Q: The target is a DUF3221 domain-containing protein from Paenibacillaceae: MYRFLVILILVILLSSCNKTNGEEFTISGKVTAIDAKNHYVYVDNQGPIKYKDYNELEIGQRVTFVLYSKSKDDLWDPKLIKIKSFKSP

The starting antibody Fv, numbered sequentially along each chain, is: VH: EVQLVESGGGLVQPGGSLRLSCEASEITISKYGMNWVRQAPGKGLEWVSIILKSGKTYYADSVKGRFTISRDNSKNTMYLQMNSLRAEDTAVYYCARLTKFNIIDFWGQGTLVTVSS VL: QSVLTQPPSVSAAPGQKVTISCSGSSSNDDDPLVSWYQQLPGTAPKLLIYDNSFRASGIPDRFSGSKSGTSATLGITGLQTGDEADYYCGTMLIKERSYVFGGGTKLTVL

Here is the predicted structure of the unmutated complex.
Amino acid sequence: MYRFLVILILVILLSSCNKTNGEEFTISGKVTAIDAKNHYVYVDNQGPIKYKDYNELEIGQRVTFVLYSKSKDDLWDPKLIKIKSFKSP
Amino acid sequence: EVQLVESGGGLVQPGGSLRLSCEASEITISKYGMNWVRQAPGKGLEWVSIILKSGKTYYADSVKGRFTISRDNSKNTMYLQMNSLRAEDTAVYYCARLTKFNIIDFWGQGTLVTVSS
Amino acid sequence: QSVLTQPPSVSAAPGQKVTISCSGSSSNDDDPLVSWYQQLPGTAPKLLIYDNSFRASGIPDRFSGSKSGTSATLGITGLQTGDEADYYCGTMLIKERSYVFGGGTKLTVL
Repeated sequence: MYRFLVILILVILLSSCNKTNGEEFTISGKVTAIDAKNHYVYVDNQGPIKYKDYNELEIGQRVTFVLYSKSKDDLWDPKLIKIKSFKSP
Repeated sequence: EVQLVESGGGLVQPGGSLRLSCEASEITISKYGMNWVRQAPGKGLEWVSIILKSGKTYYADSVKGRFTISRDNSKNTMYLQMNSLRAEDTAVYYCARLTKFNIIDFWGQGTLVTVSS
Repeated sequence: QSVLTQPPSVSAAPGQKVTISCSGSSSNDDDPLVSWYQQLPGTAPKLLIYDNSFRASGIPDRFSGSKSGTSATLGITGLQTGDEADYYCGTMLIKERSYVFGGGTKLTVL
């Protein structure tokens, strides 16, 4: 009896772990730095934002990124932040 | 431009209490971690407390149990309730924003707290 | 337990270069990103450098940052008398949910 309960609890826990959605955050501002080696972009001194088209951007260009983190953690790990969308005016 | 304005500093006797306020403009503080940082006269910067986006709070060991950080999102204002004040709490108190990338980028101009008989 | 160590003071003549070090403890092995702050006399701190090496907007390029291992360095070239200030390194301790500053370095321009 306890073994079926433990298995059911484990299945529920695994399903919950796989359903984690990230938190979104929108940054709009000017490109303040580009790290070409790592493909990082910085907007109003905020980053790193890893962006595959970093080389199409210029310092001073206005941009909007919608970012997300896969972690539900209230304090983000900056290295795990991903882009959901990009737009330029 | 972003502005953080502290208020509520003053002279207080040891064992007394004081509440500091930090009013923000041009940013919504509930979207960020917000910090208190203090600086005793002639000394360095000392981190005091943070309130995270979720409302969770964390404190330096030197102030745990005596200080309480809070915010009122409708007023875009952060607070520091300081109880059981000691002479070593004498400092300029700054509020400061933590970005989503864990950078303290904006600072207020500070408010002076003096704990003296 | 996490401590950022800075020299208490440095000095140089106008036009010269200085460096200011910031060394972490071994308990901080997560390769933290270091920021640098300038505090001019009687003013609030201001962000100079973030992510080890990037200048904040409006900071002249004679300010630079680097990091190797657990040691970060602020470099200032072409020193001006207006650079006399206290300089702090800082980093977020993500696991501890806290922020730590170095002890500060007083720069005197003689």

A: All structures and binding effects here are computed predictions, untested by experiment.

Q: What does heavy F101P do in the first round?

A: It is predicted to bind much more weakly. In CDR-H3, the phenylalanine lies against target Q46, G47, P48, I49, L67 and I81, whereas the proline variant cannot be placed reliably. Losing the ring and constraining the backbone could both matter. The starting design remains the parent.

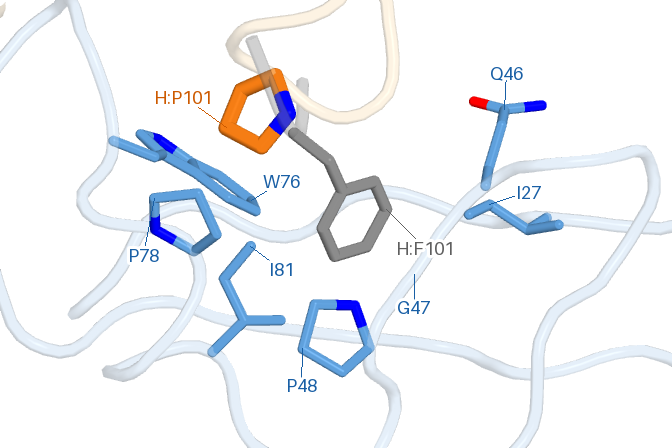
Heavy F101P, with the old side chain gray, the new one orange, and target residues including Q46, G47, P48 and I81 blue. Only one of the repeated predictions is pictured each time, with dashes for its possible hydrogen bonds; a bond that most other predictions lack is treated as absent in the text.

Q: What about heavy Y32R, in CDR-H1?

A: This variant is predicted to bind more tightly and becomes the parent. Tyrosine rests on target F25, while arginine has no lasting partner. The antibody repositions, bringing heavy F101 and N102 against target W76 and giving up some contacts with target D74. The benefit may come from that rearrangement.

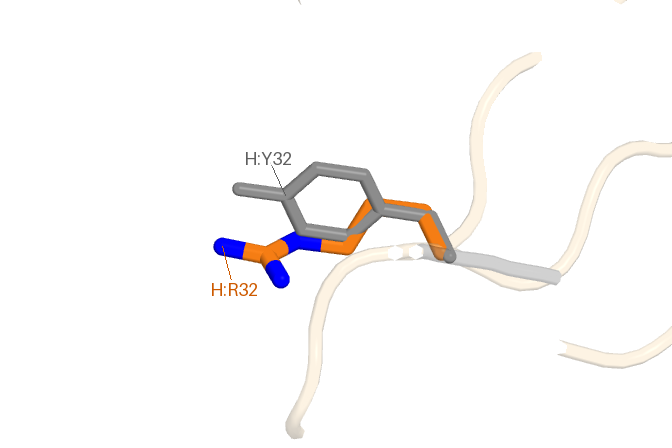
Heavy Y32R, with no target residue near enough to show.

Q: And heavy N102I, in CDR-H3?

A: Predicted binding is far weaker. Asparagine touches target W76 and hydrogen-bonds to its backbone. Isoleucine's side chain cannot form that bond, which may be why no dependable binding arrangement emerges.

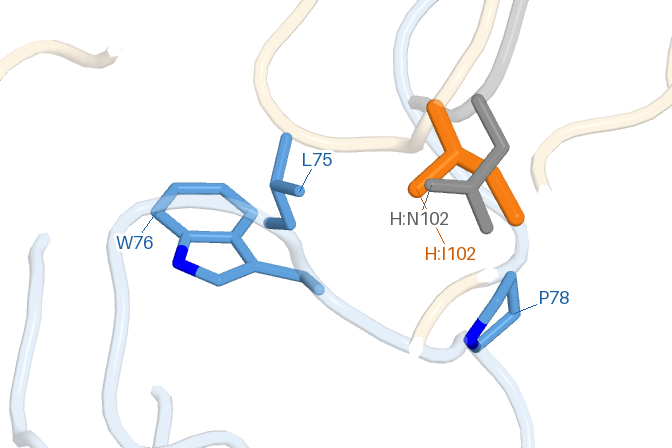
Heavy N102I beside target L75, W76 and P78.

Q: How does light F54L fare?

A: It is expected to bind much more weakly. Either side chain at this CDR-L2 position touches target A33 and Y42, but leucine may cover them less well than a flat ring. Elsewhere, light D31 loses its hydrogen bond to target N38, and heavy L52 leaves target D73.

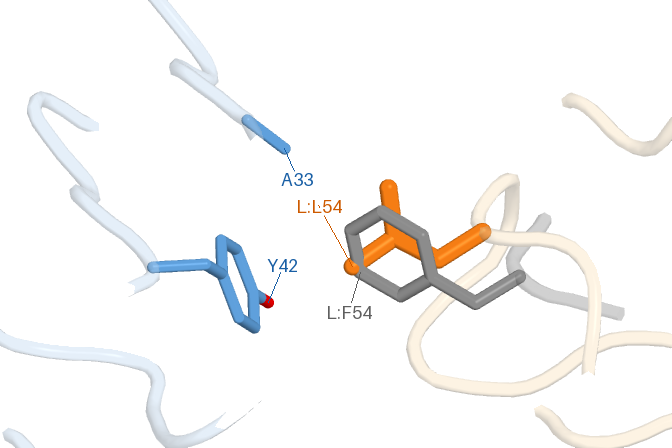
Light F54L with target A33 and Y42.

Q: What happens with heavy K100L, in CDR-H3?

A: Modeled binding weakens sharply. Leucine keeps lysine's contacts with target F25 and W76 and adds a backbone hydrogen bond to target Q46. However, the antibody shifts, and heavy F101 and N102 stop packing against target W76. That loss may outweigh the gains, including heavy F101's contacts with target P48 and I81.

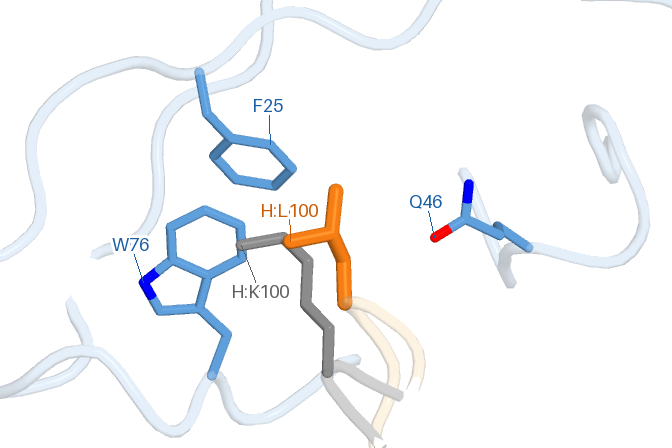
Heavy K100L among target F25, Q46 and W76.

Q: Does heavy L52F change anything?

A: It is predicted to bind about as tightly as the parent. Both residues sit against target D73 and L75, so this CDR-H2 site seems to have room for a ring without rewarding it. Leucine stays.

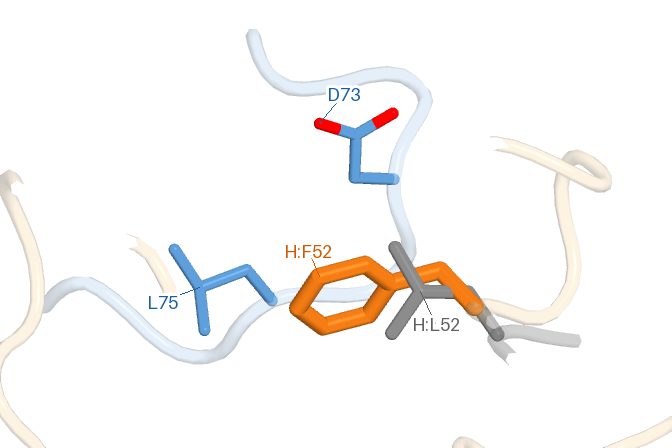
Heavy L52F next to target D73 and L75.

Q: What does the round with heavy N102D show?

A: The antibody is predicted to bind far more weakly. Aspartate keeps the packing and the hydrogen bond at target W76 and also reaches target L75, while light Y50 gains a bond to the backbone of target N45. These contacts don't explain the drop. One possibility is that a negative charge is unwelcome beside the target's acidic loop, which carries D73, D74 and D77.

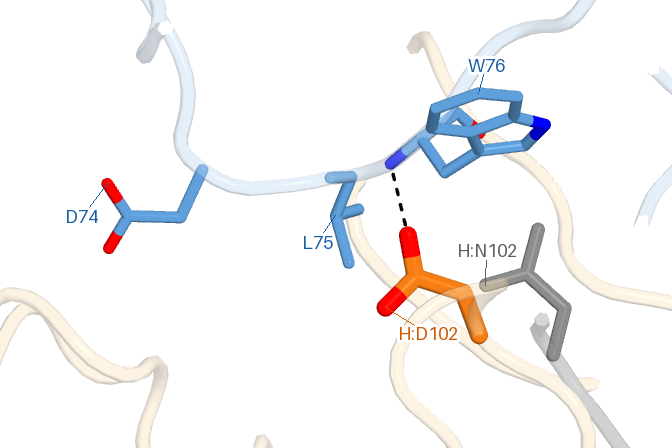
Heavy N102D with target D74, L75 and W76.

Q: And heavy K100R?

A: Tighter binding is predicted, so it joins heavy Y32R in the parent. Lysine touches target F25 and W76, whereas arginine touches only F25 in this model, leaving the gain unexplained by contacts. Its flat, positively charged tip may suit an aromatic patch near acidic residues.

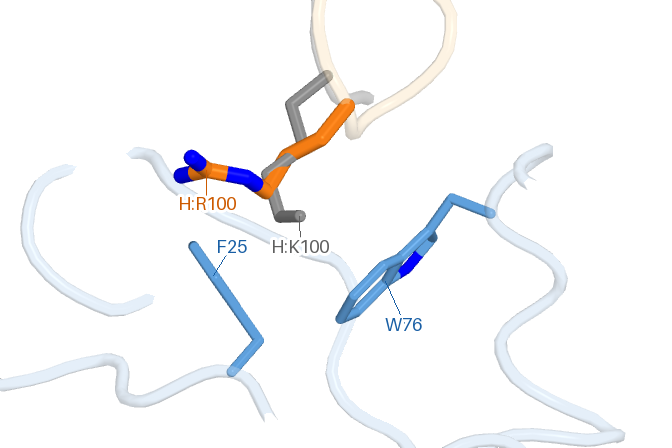
Heavy K100R alongside target F25 and W76.

Q: What comes of light L33F, in CDR-L1?

A: It is predicted to bind more weakly. Phenylalanine keeps leucine's contact with target P48 and extends to target Y40, but light D51 no longer rests on target Y42. The larger ring may disturb its neighbors' fit.

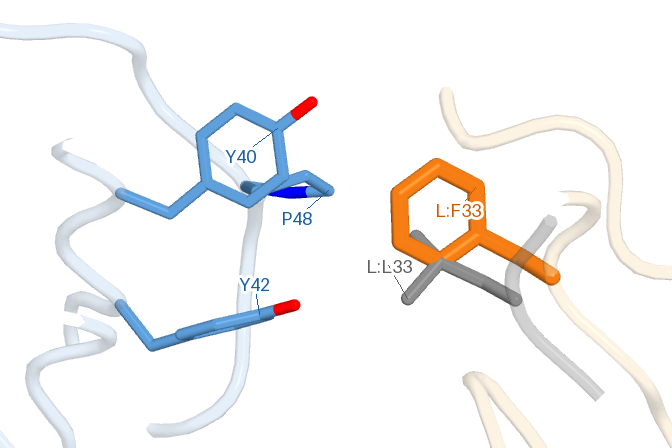
Light L33F near target Y40, Y42 and P48.

Q: How about heavy T99N, in CDR-H3?

A: This mutation tightens predicted binding and is carried into the parent. Neither threonine nor asparagine holds a consistent contact with the target at this stage. An effect on the loop's shape is plausible, but the contacts offer no explanation.

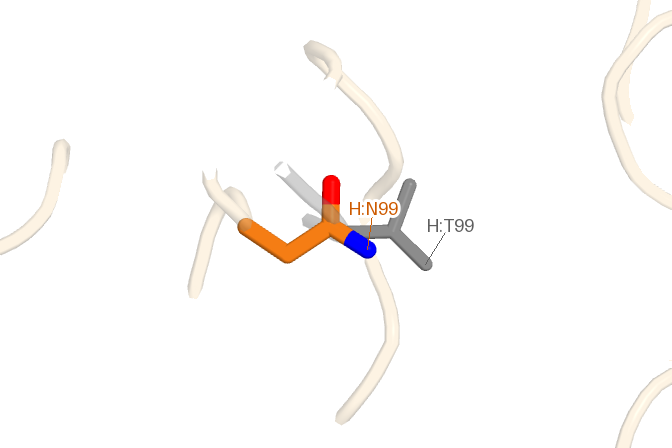
Heavy T99N, with no target residue within drawing range.

Q: What does light F54L do on this parent?

A: Again, it is expected to bind much more weakly. Phenylalanine spans target A33, Y42 and N45, while leucine reaches only Y42. New hydrogen bonds from light Y50 and D51 apparently cannot replace the ring's broad coverage.

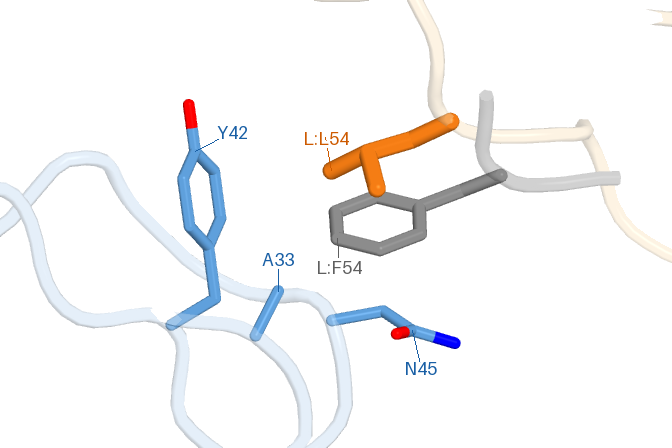
Light F54L with target A33, Y42 and N45.

Q: And light K95S, in CDR-L3?

A: Predicted binding is essentially unchanged, and the parent keeps lysine. Neither residue engages the target steadily, which fits a position contributing little to the interface.

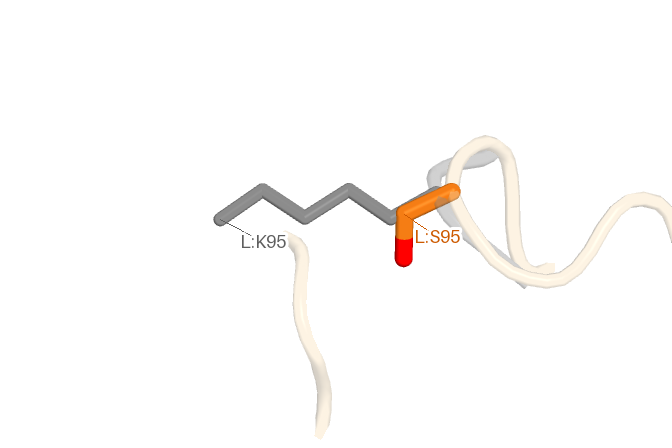
Light K95S, without any target residue close enough to display.

Q: What is the effect of the reversal, heavy R32Y?

A: The variant is predicted to bind far more weakly. Tyrosine regains target F25, which heavy K31 now also touches, but the antibody moves and heavy F101 and N102 lose their packing on target W76. This mirrors the forward mutation and suggests that heavy position 32 influences how CDR-H3 sits.

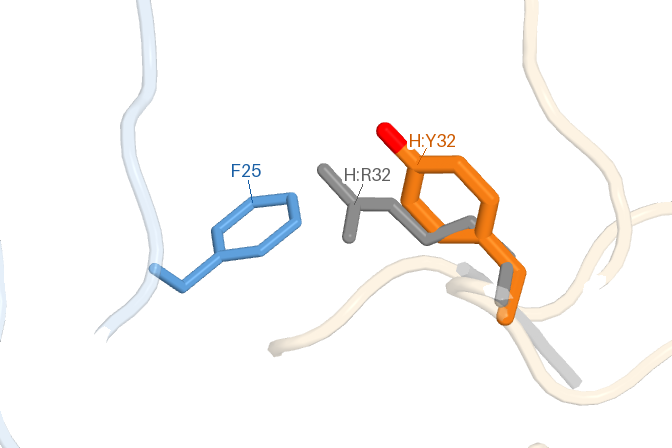
Heavy R32Y beside target F25.

Q: How does light D30L, in CDR-L1, turn out?

A: Weaker binding is predicted. Aspartate forms a salt bridge with target K79, while leucine finds no stable contact. Light D31 also loses its hydrogen bond to target N38, though it escapes the like charge of target D35. The lost polar pairings probably dominate.

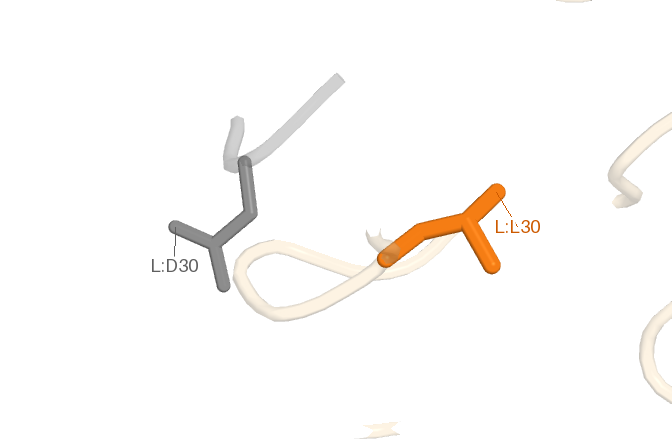
Light D30L, with no target residue near enough to appear.

Q: What about light F54K?

A: It is modeled to bind more weakly. Of the ring's contacts with target A33, Y42 and N45, lysine retains only Y42. The antibody also settles differently, with heavy F101 and N102 no longer packed against target W76. Like leucine, lysine seems a poor substitute for an aromatic face.

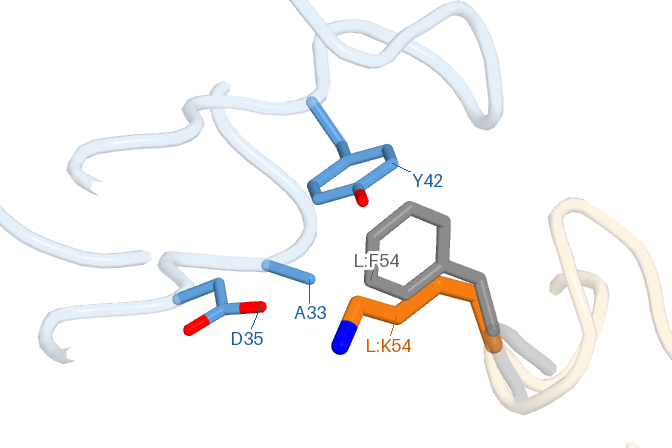
Light F54K near target A33, D35 and Y42.

Q: And light I94W, in CDR-L3?

A: This round gives much weaker predicted binding. Isoleucine touches target D77, while tryptophan spreads across target L75, W76, D77 and P78. The complex rearranges, separating heavy R100 from target W76 and breaking the hydrogen bond between light D31 and target N38. The added bulk may displace more useful interactions.

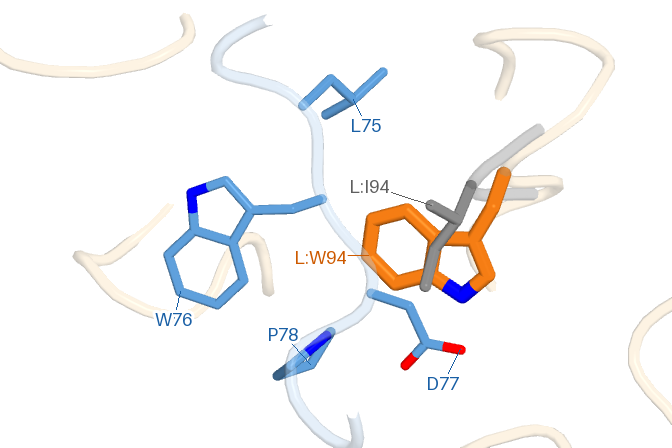
Light I94W against target L75, W76, D77 and P78.

Q: Which design is best overall?

A: The parent carrying heavy Y32R, T99N and K100R, which has a confidently modeled interface and is predicted to bind much more tightly than the start: VH: EVQLVESGGGLVQPGGSLRLSCEASEITISKRGMNWVRQAPGKGLEWVSIILKSGKTYYADSVKGRFTISRDNSKNTMYLQMNSLRAEDTAVYYCARLNRFNIIDFWGQGTLVTVSS VL: QSVLTQPPSVSAAPGQKVTISCSGSSSNDDDPLVSWYQQLPGTAPKLLIYDNSFRASGIPDRFSGSKSGTSATLGITGLQTGDEADYYCGTMLIKERSYVFGGGTKLTVL

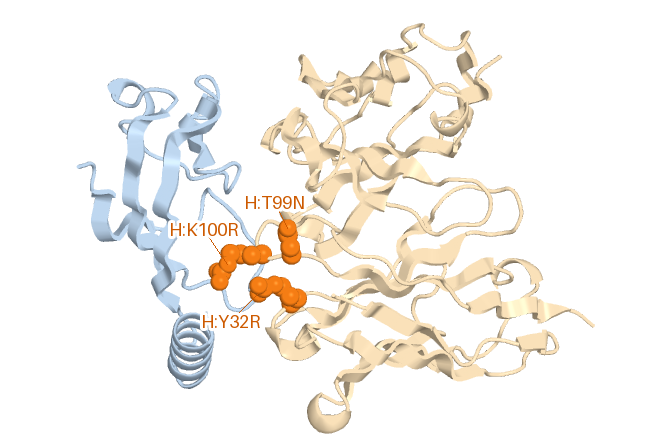
The whole final complex, with the target pale blue, the antibody pale orange and the side chains that differ from the start as orange spheres.

Q: What does this target want from a binder?

A: The predictions favor a CDR-H3 seated on target W76. In the final model, heavy R100 lies against target F25 and W76, the ring of heavy F101 covers target I27, Q46, G47 and W76, and the neutral amide of heavy N102 suits a hydrogen bond to the W76 backbone. Arginine at heavy 32 and asparagine at heavy 99 appear to help indirectly.

Around that core, they favor an aromatic ring at light 54 for target A33, Y42 and N45, and an acid at light 30 for target K79. Moderately sized aliphatic residues suit light 33 and 94, while heavy 52 accepts leucine or phenylalanine and light 95 accepts lysine or serine.

They disfavor tyrosine at heavy 32, leucine at heavy 100, proline at heavy 101, and isoleucine or aspartate at heavy 102. On the light chain, they argue against leucine at 30, leucine or lysine at 54, and bulky rings at 33 or 94, even where those rings touch more of the target.